Designing a nanobody against N-formylglutamate amidohydrolase

The target is N-formylglutamate amidohydrolase from Burkholderiales: EIDTTMIEGEWPLPVTTDQVVLQKVRLGKGLIWKFTDEGVPIYARQLPAAELLQRIERCWKPYHAAVERAIDGAHARHGYSIHINCHSMPSVAASHATLHPGLVHADFVIGDRDGSTASPALSERICAFLRERGYSVDYNHPYKGVELVRRYGKPAEHRHSIQIEINRKLYMNEQTLDLDQAGYLRLTTDLKVLVEQLMATDPRTL

The starting nanobody, numbered sequentially rather than by an antibody scheme: DVQLVESGGGLVQPGGSLRLSCAASESTSRILYNAWYRQGPGEQRELVAVILRSGWTNYADSVKGRFTISRDNAKNMVYLLMSNLRPEDTAVYYCNRNFRRPWGQGTQVTVSS

Modelled complex:
Amino acid sequence: EIDTTMIEGEWPLPVTTDQVVLQKVRLGKGLIWKFTDEGVPIYARQLPAAELLQRIERCWKPYHAAVERAIDGAHARHGYSIHINCHSMPSVAASHATLHPGLVHADFVIGDRDGSTASPALSERICAFLRERGYSVDYNHPYKGVELVRRYGKPAEHRHSIQIEINRKLYMNEQTLDLDQAGYLRLTTDLKVLVEQLMATDPRTL
Amino acid sequence: DVQLVESGGGLVQPGGSLRLSCAASESTSRILYNAWYRQGPGEQRELVAVILRSGWTNYADSVKGRFTISRDNAKNMVYLLMSNLRPEDTAVYYCNRNFRRPWGQGTQVTVSS
Repeated sequence: EIDTTMIEGEWPLPVTTDQVVLQKVRLGKGLIWKFTDEGVPIYARQLPAAELLQRIERCWKPYHAAVERAIDGAHARHGYSIHINCHSMPSVAASHATLHPGLVHADFVIGDRDGSTASPALSERICAFLRERGYSVDYNHPYKGVELVRRYGKPAEHRHSIQIEINRKLYMNEQTLDLDQAGYLRLTTDLKVLVEQLMATDPRTL
Repeated sequence: DVQLVESGGGLVQPGGSLRLSCAASESTSRILYNAWYRQGPGEQRELVAVILRSGWTNYADSVKGRFTISRDNAKNMVYLLMSNLRPEDTAVYYCNRNFRRPWGQGTQVTVSS
């Protein structure tokens, strides 16, 4: 959602009344982020409405059209689709985080918005796989899934959307920003196995 | 559970080659991937090479282009062909699969002139 205090001119798109989305907009975490996770302003000036509309036409709409084509194509071919929305998170939530400042994160957080964007059986299979590999895993806490999984997750139609948050400590040094080569190899291997298992999984049979 | 036995280690000169073998004693579980790890003196055990059921392989940067992981499904064997060996490859090498414990005894590889 858009924080209209960052926009020059009149904003022509709908504005939400969802309280969690409004809290994110108040902290500059809406559709256009005003601040980094460290609280540093991202933009030195207000953005013209025409510039924001151009970004929507050039970036947002083509991106979503591509995601829709991929999901619909998979669904047409198989009778179901599985969409994984990948994010990373710091090992400790920032002091100015929206919901849980200072929280020490698990290795993974799996989000299906409390079972509304994917069948819980599918989400539990992902959690169980990662736990078997020795990772700590939280489910729908502190992150339940962003707009993307809400938009595309329709488990009653066999369209599943799940957000996977990956703790940055698993693959990088968060202070130097250097890649942890050993951690990276292990993580990419485990994720590759997960993806291959999901490709062999028909969620309609779970 | 399935026991994994490593063999094929030894003393080799720099630039030499060795082939490590990993034999499974028996299986009661589904194999998702096979992997080789190594542990040098005073170091943590690190993943060196992996081969998935699909045939997809990956390697640590330090061995890429020199080591090749392979498997023989008929014999239930996994191999690590090590070429152009360097002193820093000196380590105890372990095989594993599906993140199973406990580790075996491993096989020592020593690269020394």

Every structure and outcome here is a computational prediction, judged where the two proteins meet, and none is measured.

Design 1. We take the starting nanobody as the reference and change S to N at position 54, in CDR2. Predicted affinity falls. The binder's S54 forms a hydrogen bond with target E196, whereas the asparagine variant has no reliable placement on the target. Asparagine can also donate hydrogen bonds, but its longer side chain may not suit the spacing. We keep serine.

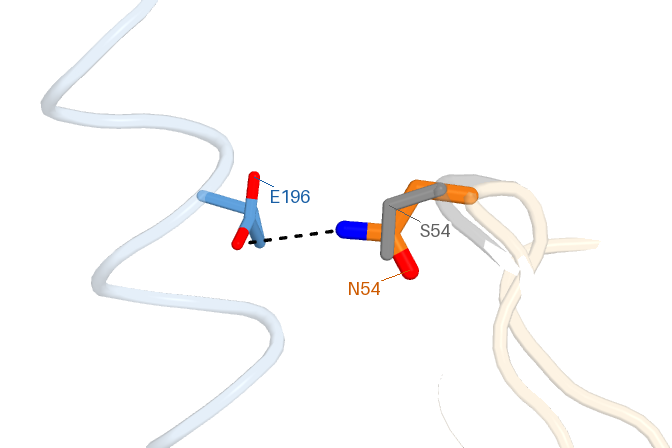
S to N at position 54 beside target E196, with the old side chain gray, the new one orange and target residues blue. Each close-up shows one of several predicted models, with close polar atoms joined by dashes; a bond that most other predictions lack is treated as absent in the text.

Design 2. The replacement is N to G at position 98, in CDR3, and predicted affinity drops. The binder's N98 only grazes target R133, yet with glycine the model cannot settle on a binding arrangement. So light a contact hardly explains the result; perhaps glycine makes the loop too flexible. N98 stays.

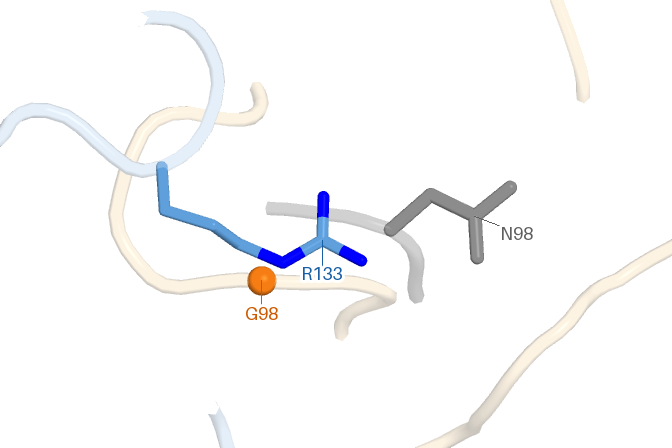
N to G at position 98, laid onto the reference pose, with target R133.

Design 3. Next comes Y to L at position 33, in CDR1. Predicted affinity rises sharply. The tyrosine rests against target V193, while the leucine merely brushes target R133, T189 and D190. The gains appear elsewhere in the binder: L32 now packs against target R133, W56 against T189, and F99 against D190. A smaller nonpolar side chain seems to let its neighbours settle onto the target's helices. This design becomes the reference.

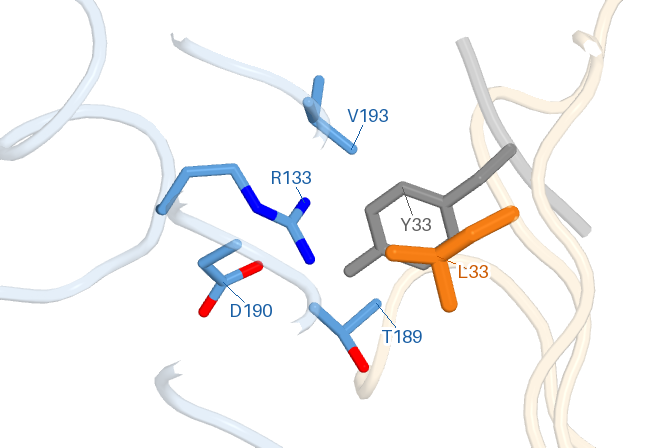
Y to L at position 33, with target R133, T189, D190 and V193.

Design 4. With N to K at position 58, in CDR2, predicted affinity falls. Lysine keeps the asparagine's contact with target L185 and reaches T188 as well. However, binder L32 loses target R133, L47 loses R186, and F99 loses D190. The long, charged side chain may shift the whole nanobody, costing more than it adds. We retain asparagine.

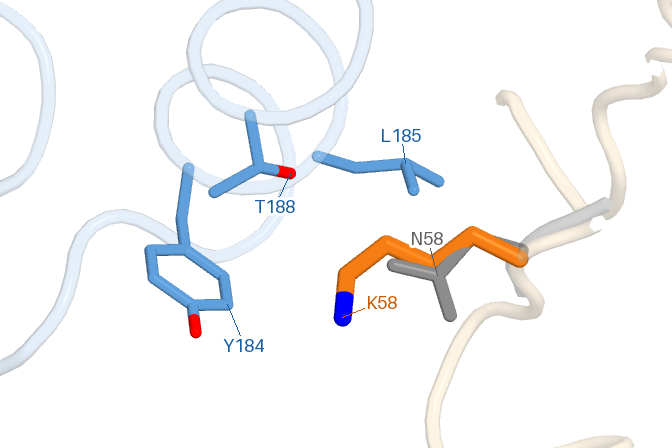
N to K at position 58, with target Y184, L185 and T188.

Design 5. Changing L to F at position 52, in CDR2, brings a large fall in predicted affinity. The binder's leucine lies against target K192 and V193, and the phenylalanine variant yields no trustworthy complex. Both residues are hydrophobic, so the likely difficulty is fitting a rigid ring this close to the helix. The reference is unchanged.

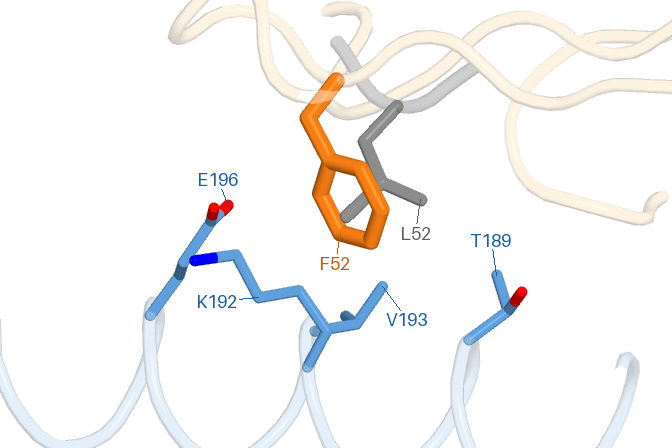
L to F at position 52, with target T189, K192, V193 and E196.

Design 6. Here we have F to W at position 99, in CDR3, and predicted affinity declines. Like phenylalanine, tryptophan packs against target R186, T189 and D190, and it adds a hydrogen bond to D190. But binder L32 leaves target R133, the N98 backbone loses its hydrogen bond to R133, and R100 loses its bond to the backbone of target E132. The larger ring apparently displaces its own loop. F99 remains.

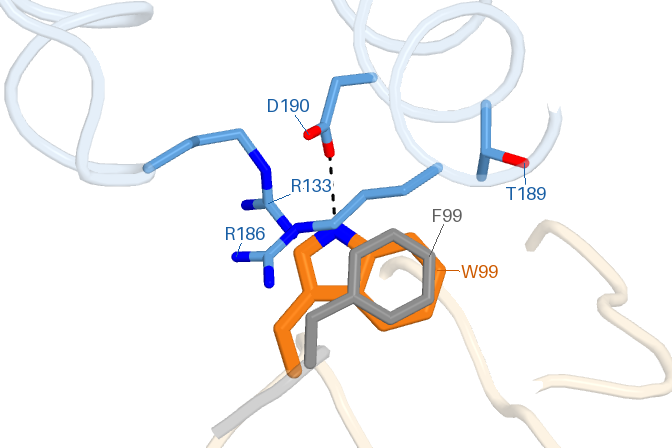
F to W at position 99, with target R133, R186, T189 and D190.

Design 7. The replacement is W to S at position 56, in CDR2. Predicted affinity falls steeply. The binder's tryptophan covers target T189 and K192, and with serine the docking becomes uncertain. A broad ring can lie along the carbon chain of a lysine, and serine probably offers too little surface to substitute. We keep W56.

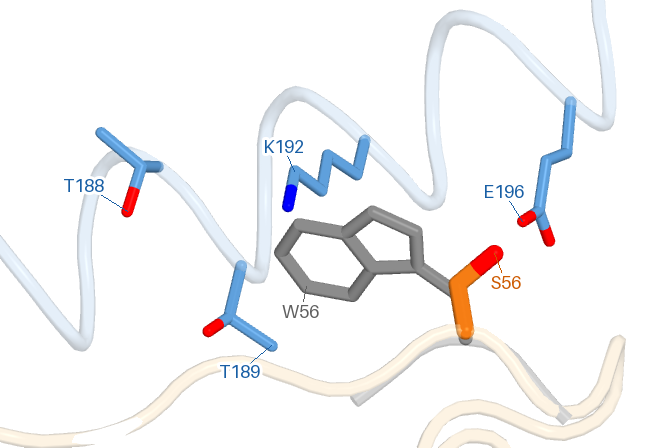
W to S at position 56, with target T188, T189, K192 and E196.

Design 8. Going from L to V at position 32, in CDR1, lowers predicted affinity. Leucine touches target R133 and V193, but the shorter valine holds only V193. Binder L33 gains packing against target T189, while the N98 backbone loses its hydrogen bond to R133. Leucine's reach may help keep that arginine engaged, and leucine stays.

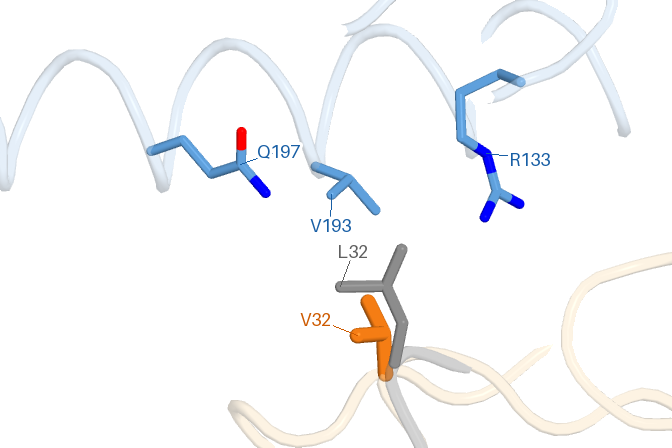
L to V at position 32, with target R133, V193 and Q197.

Design 9. Now we change L to R at position 33. The fall in predicted affinity is large. Leucine sits lightly against target R133, T189 and D190, and the arginine variant finds no dependable pose. Although arginine could in principle pair with D190, it also brings bulk and a positive charge close to R133, and either might be the obstacle. L33 is retained.

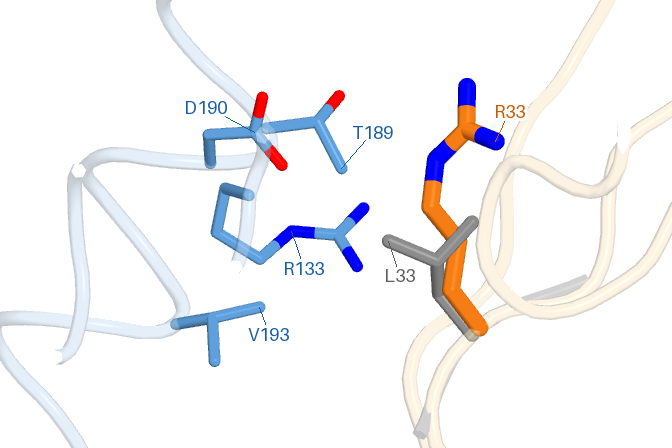
L to R at position 33, laid onto the reference pose, with target R133, T189, D190 and V193.

Design 10. For L to V at position 52, predicted affinity rises. Valine gives up the leucine's contact with target K192 but keeps V193, and binder L33 now packs against target T189. That same gain accompanies a fall in design 8, so it is unlikely to be the whole explanation. Taken with the phenylalanine result, this suggests a tight space that prefers a compact side chain. This design, carrying L33 and V52, is the new reference.

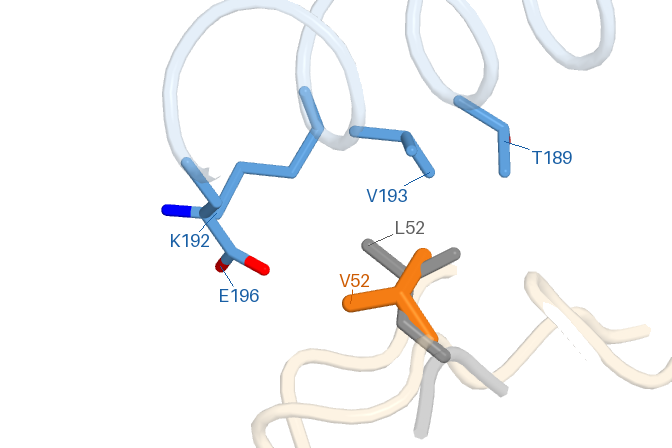
L to V at position 52, with target T189, K192, V193 and E196.

Design 11. We change L to Y at position 33, restoring the starting residue, and predicted affinity drops sharply. Tyrosine keeps leucine's contact with target T189, adds V193 and forms a hydrogen bond with D190. Meanwhile, binder F99 loses its packing against D190. Tyrosine makes richer contacts of its own, but seemingly at its neighbour's expense, in agreement with design 3. We stay with leucine.

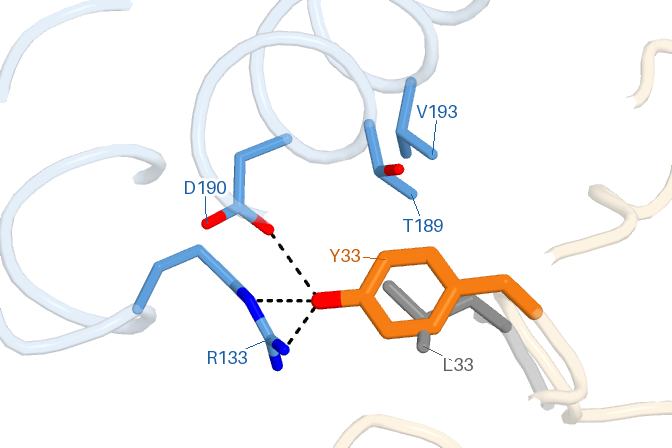
L to Y at position 33, with target R133, T189, D190 and V193.

Design 12. The replacement is N to K at position 58, this time alongside V52. Predicted affinity falls a long way. The binder's asparagine rests on target L185, and the lysine variant now has no convincing placement. Lysine is disfavored in both backgrounds, though the contacts do not show why the penalty is greater here. The reference stands.

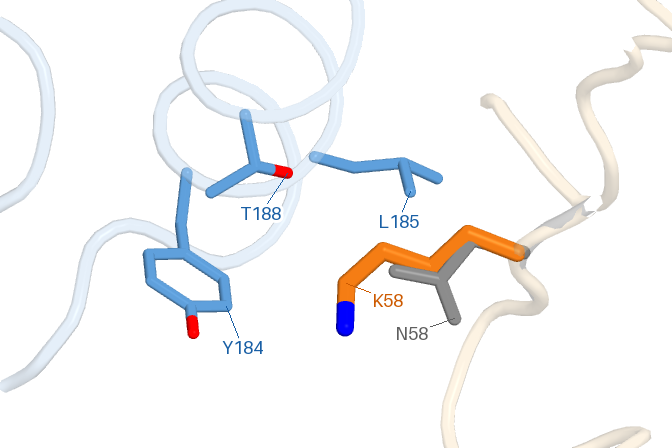
N to K at position 58, with target Y184, L185 and T188.

Design 13. With F to Y at position 99, predicted affinity goes down steeply. The tyrosine keeps target R186 and picks up R133, but abandons T189 and D190. Binder V50 also loses target L185, and the hydrogen bonds from binder N98 to R133 and from R100 to E132 disappear. As with tryptophan, a larger, more polar ring seems to unsettle CDR3. We keep phenylalanine.

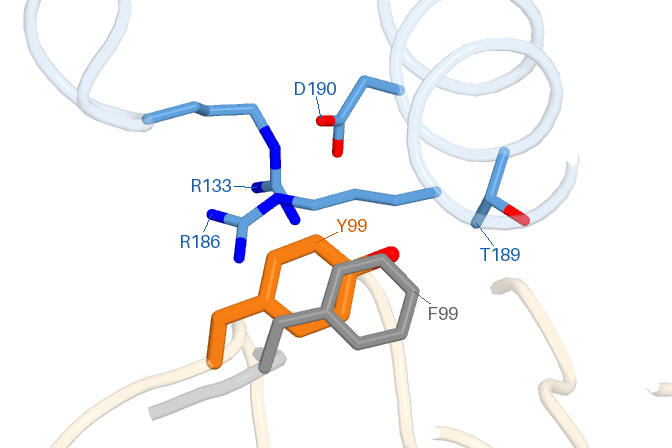
F to Y at position 99, with target R133, R186, T189 and D190.

Design 14. Next is W to Q at position 56, and predicted affinity falls substantially. In place of the tryptophan's packing on target T189 and K192, we get a complex the model cannot define with confidence. Glutamine is longer than serine, but neither supplies a flat, largely nonpolar face, which is probably what matters. W56 is kept.

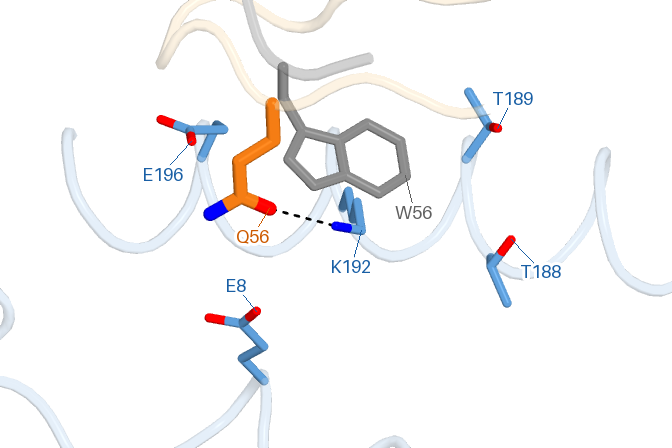
W to Q at position 56, with target T188, T189, K192 and E196.

Design 15. Changing L to F at position 32 cuts predicted affinity sharply. In the current reference, this leucine only skims target R133, V193 and Q197, yet the phenylalanine variant has no settled pose. Light contact need not mean spare room. Since valine also does worse, the position appears to suit leucine's intermediate size, and L32 remains.

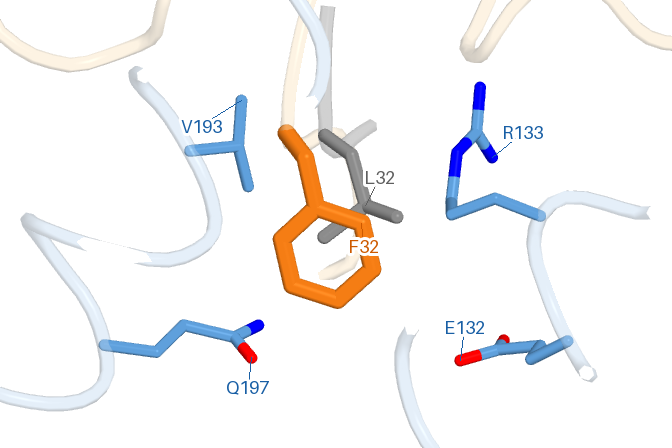
L to F at position 32, with target E132, R133, V193 and Q197.

Design 16. We change L to K at position 33. Predicted affinity shows a large drop. Leucine packs against target T189, while lysine leaves the binding arrangement unresolved. Tyrosine, arginine and lysine all reach farther than leucine and end in polar groups, so a compact, nonpolar residue looks the better match. The reference holds.

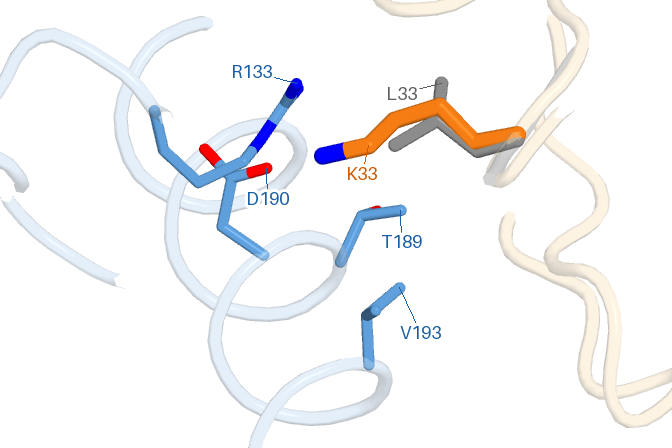
L to K at position 33, laid onto the reference pose, with target R133, T189, D190 and V193.

Design 17. The replacement is N to V at position 58, and predicted affinity falls heavily. The binder's asparagine contacts target L185, and no credible pose emerges with valine. A hydrophobic residue might seem a natural partner for that leucine, so the contacts do not explain this result. Asparagine stays.

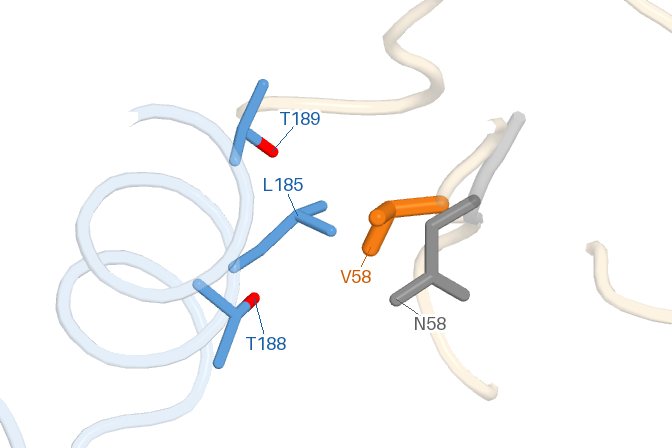
N to V at position 58, laid onto the reference pose, with target L185, T188 and T189.

The best overall is design 10, which carries Y to L at position 33 and L to V at position 52. Its predicted affinity is far above that of the starting nanobody, and its interface is modelled with confidence.

Its sequence is: DVQLVESGGGLVQPGGSLRLSCAASESTSRILLNAWYRQGPGEQRELVAVIVRSGWTNYADSVKGRFTISRDNAKNMVYLLMSNLRPEDTAVYYCNRNFRRPWGQGTQVTVSS

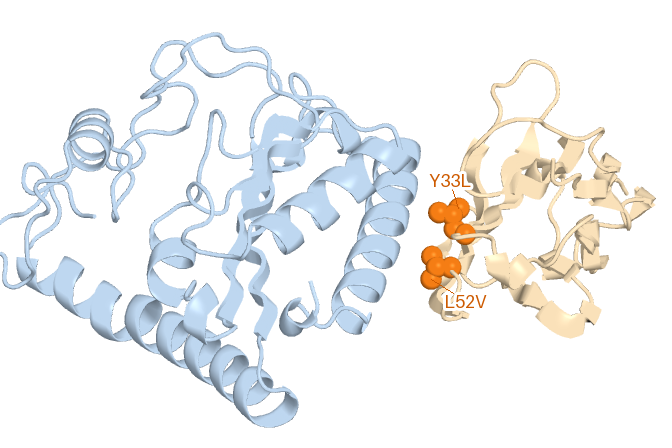
The whole final complex, with the target pale blue, the binder pale orange and the side chains that differ from the start as orange spheres.

What does this target want from a binder? The predictions favor close, largely nonpolar packing along the target helix that carries L185, T189 and V193. They prefer compact side chains at binder positions 33 and 52, with leucine against T189 and valine against V193. They also favor particular rings: tryptophan at 56 over target T189 and K192, and phenylalanine at 99 over R186, T189 and D190. Leucine is the preferred residue at binder position 32, and asparagine at 58, beside target L185.

Around this core, the models favor serine at binder position 54, hydrogen-bonded to target E196, and asparagine at 98, whose backbone bonds to target R133. Binder R100 forms a salt bridge with target E132, despite lying near the like-charged R133. Framework residues L47 and D61, together with V50 in CDR2, also touch the target, though these positions and R100 are untested.

The predictions argue against phenylalanine at binder positions 32 and 52, valine at 32, long or charged side chains at 33, lysine or valine at 58, glycine at 98, and anything tried that enlarges S54 or F99 or removes the ring of W56. Above all, they favor side chains that let their neighbours stay seated on the target, even over those that add a hydrogen bond of their own.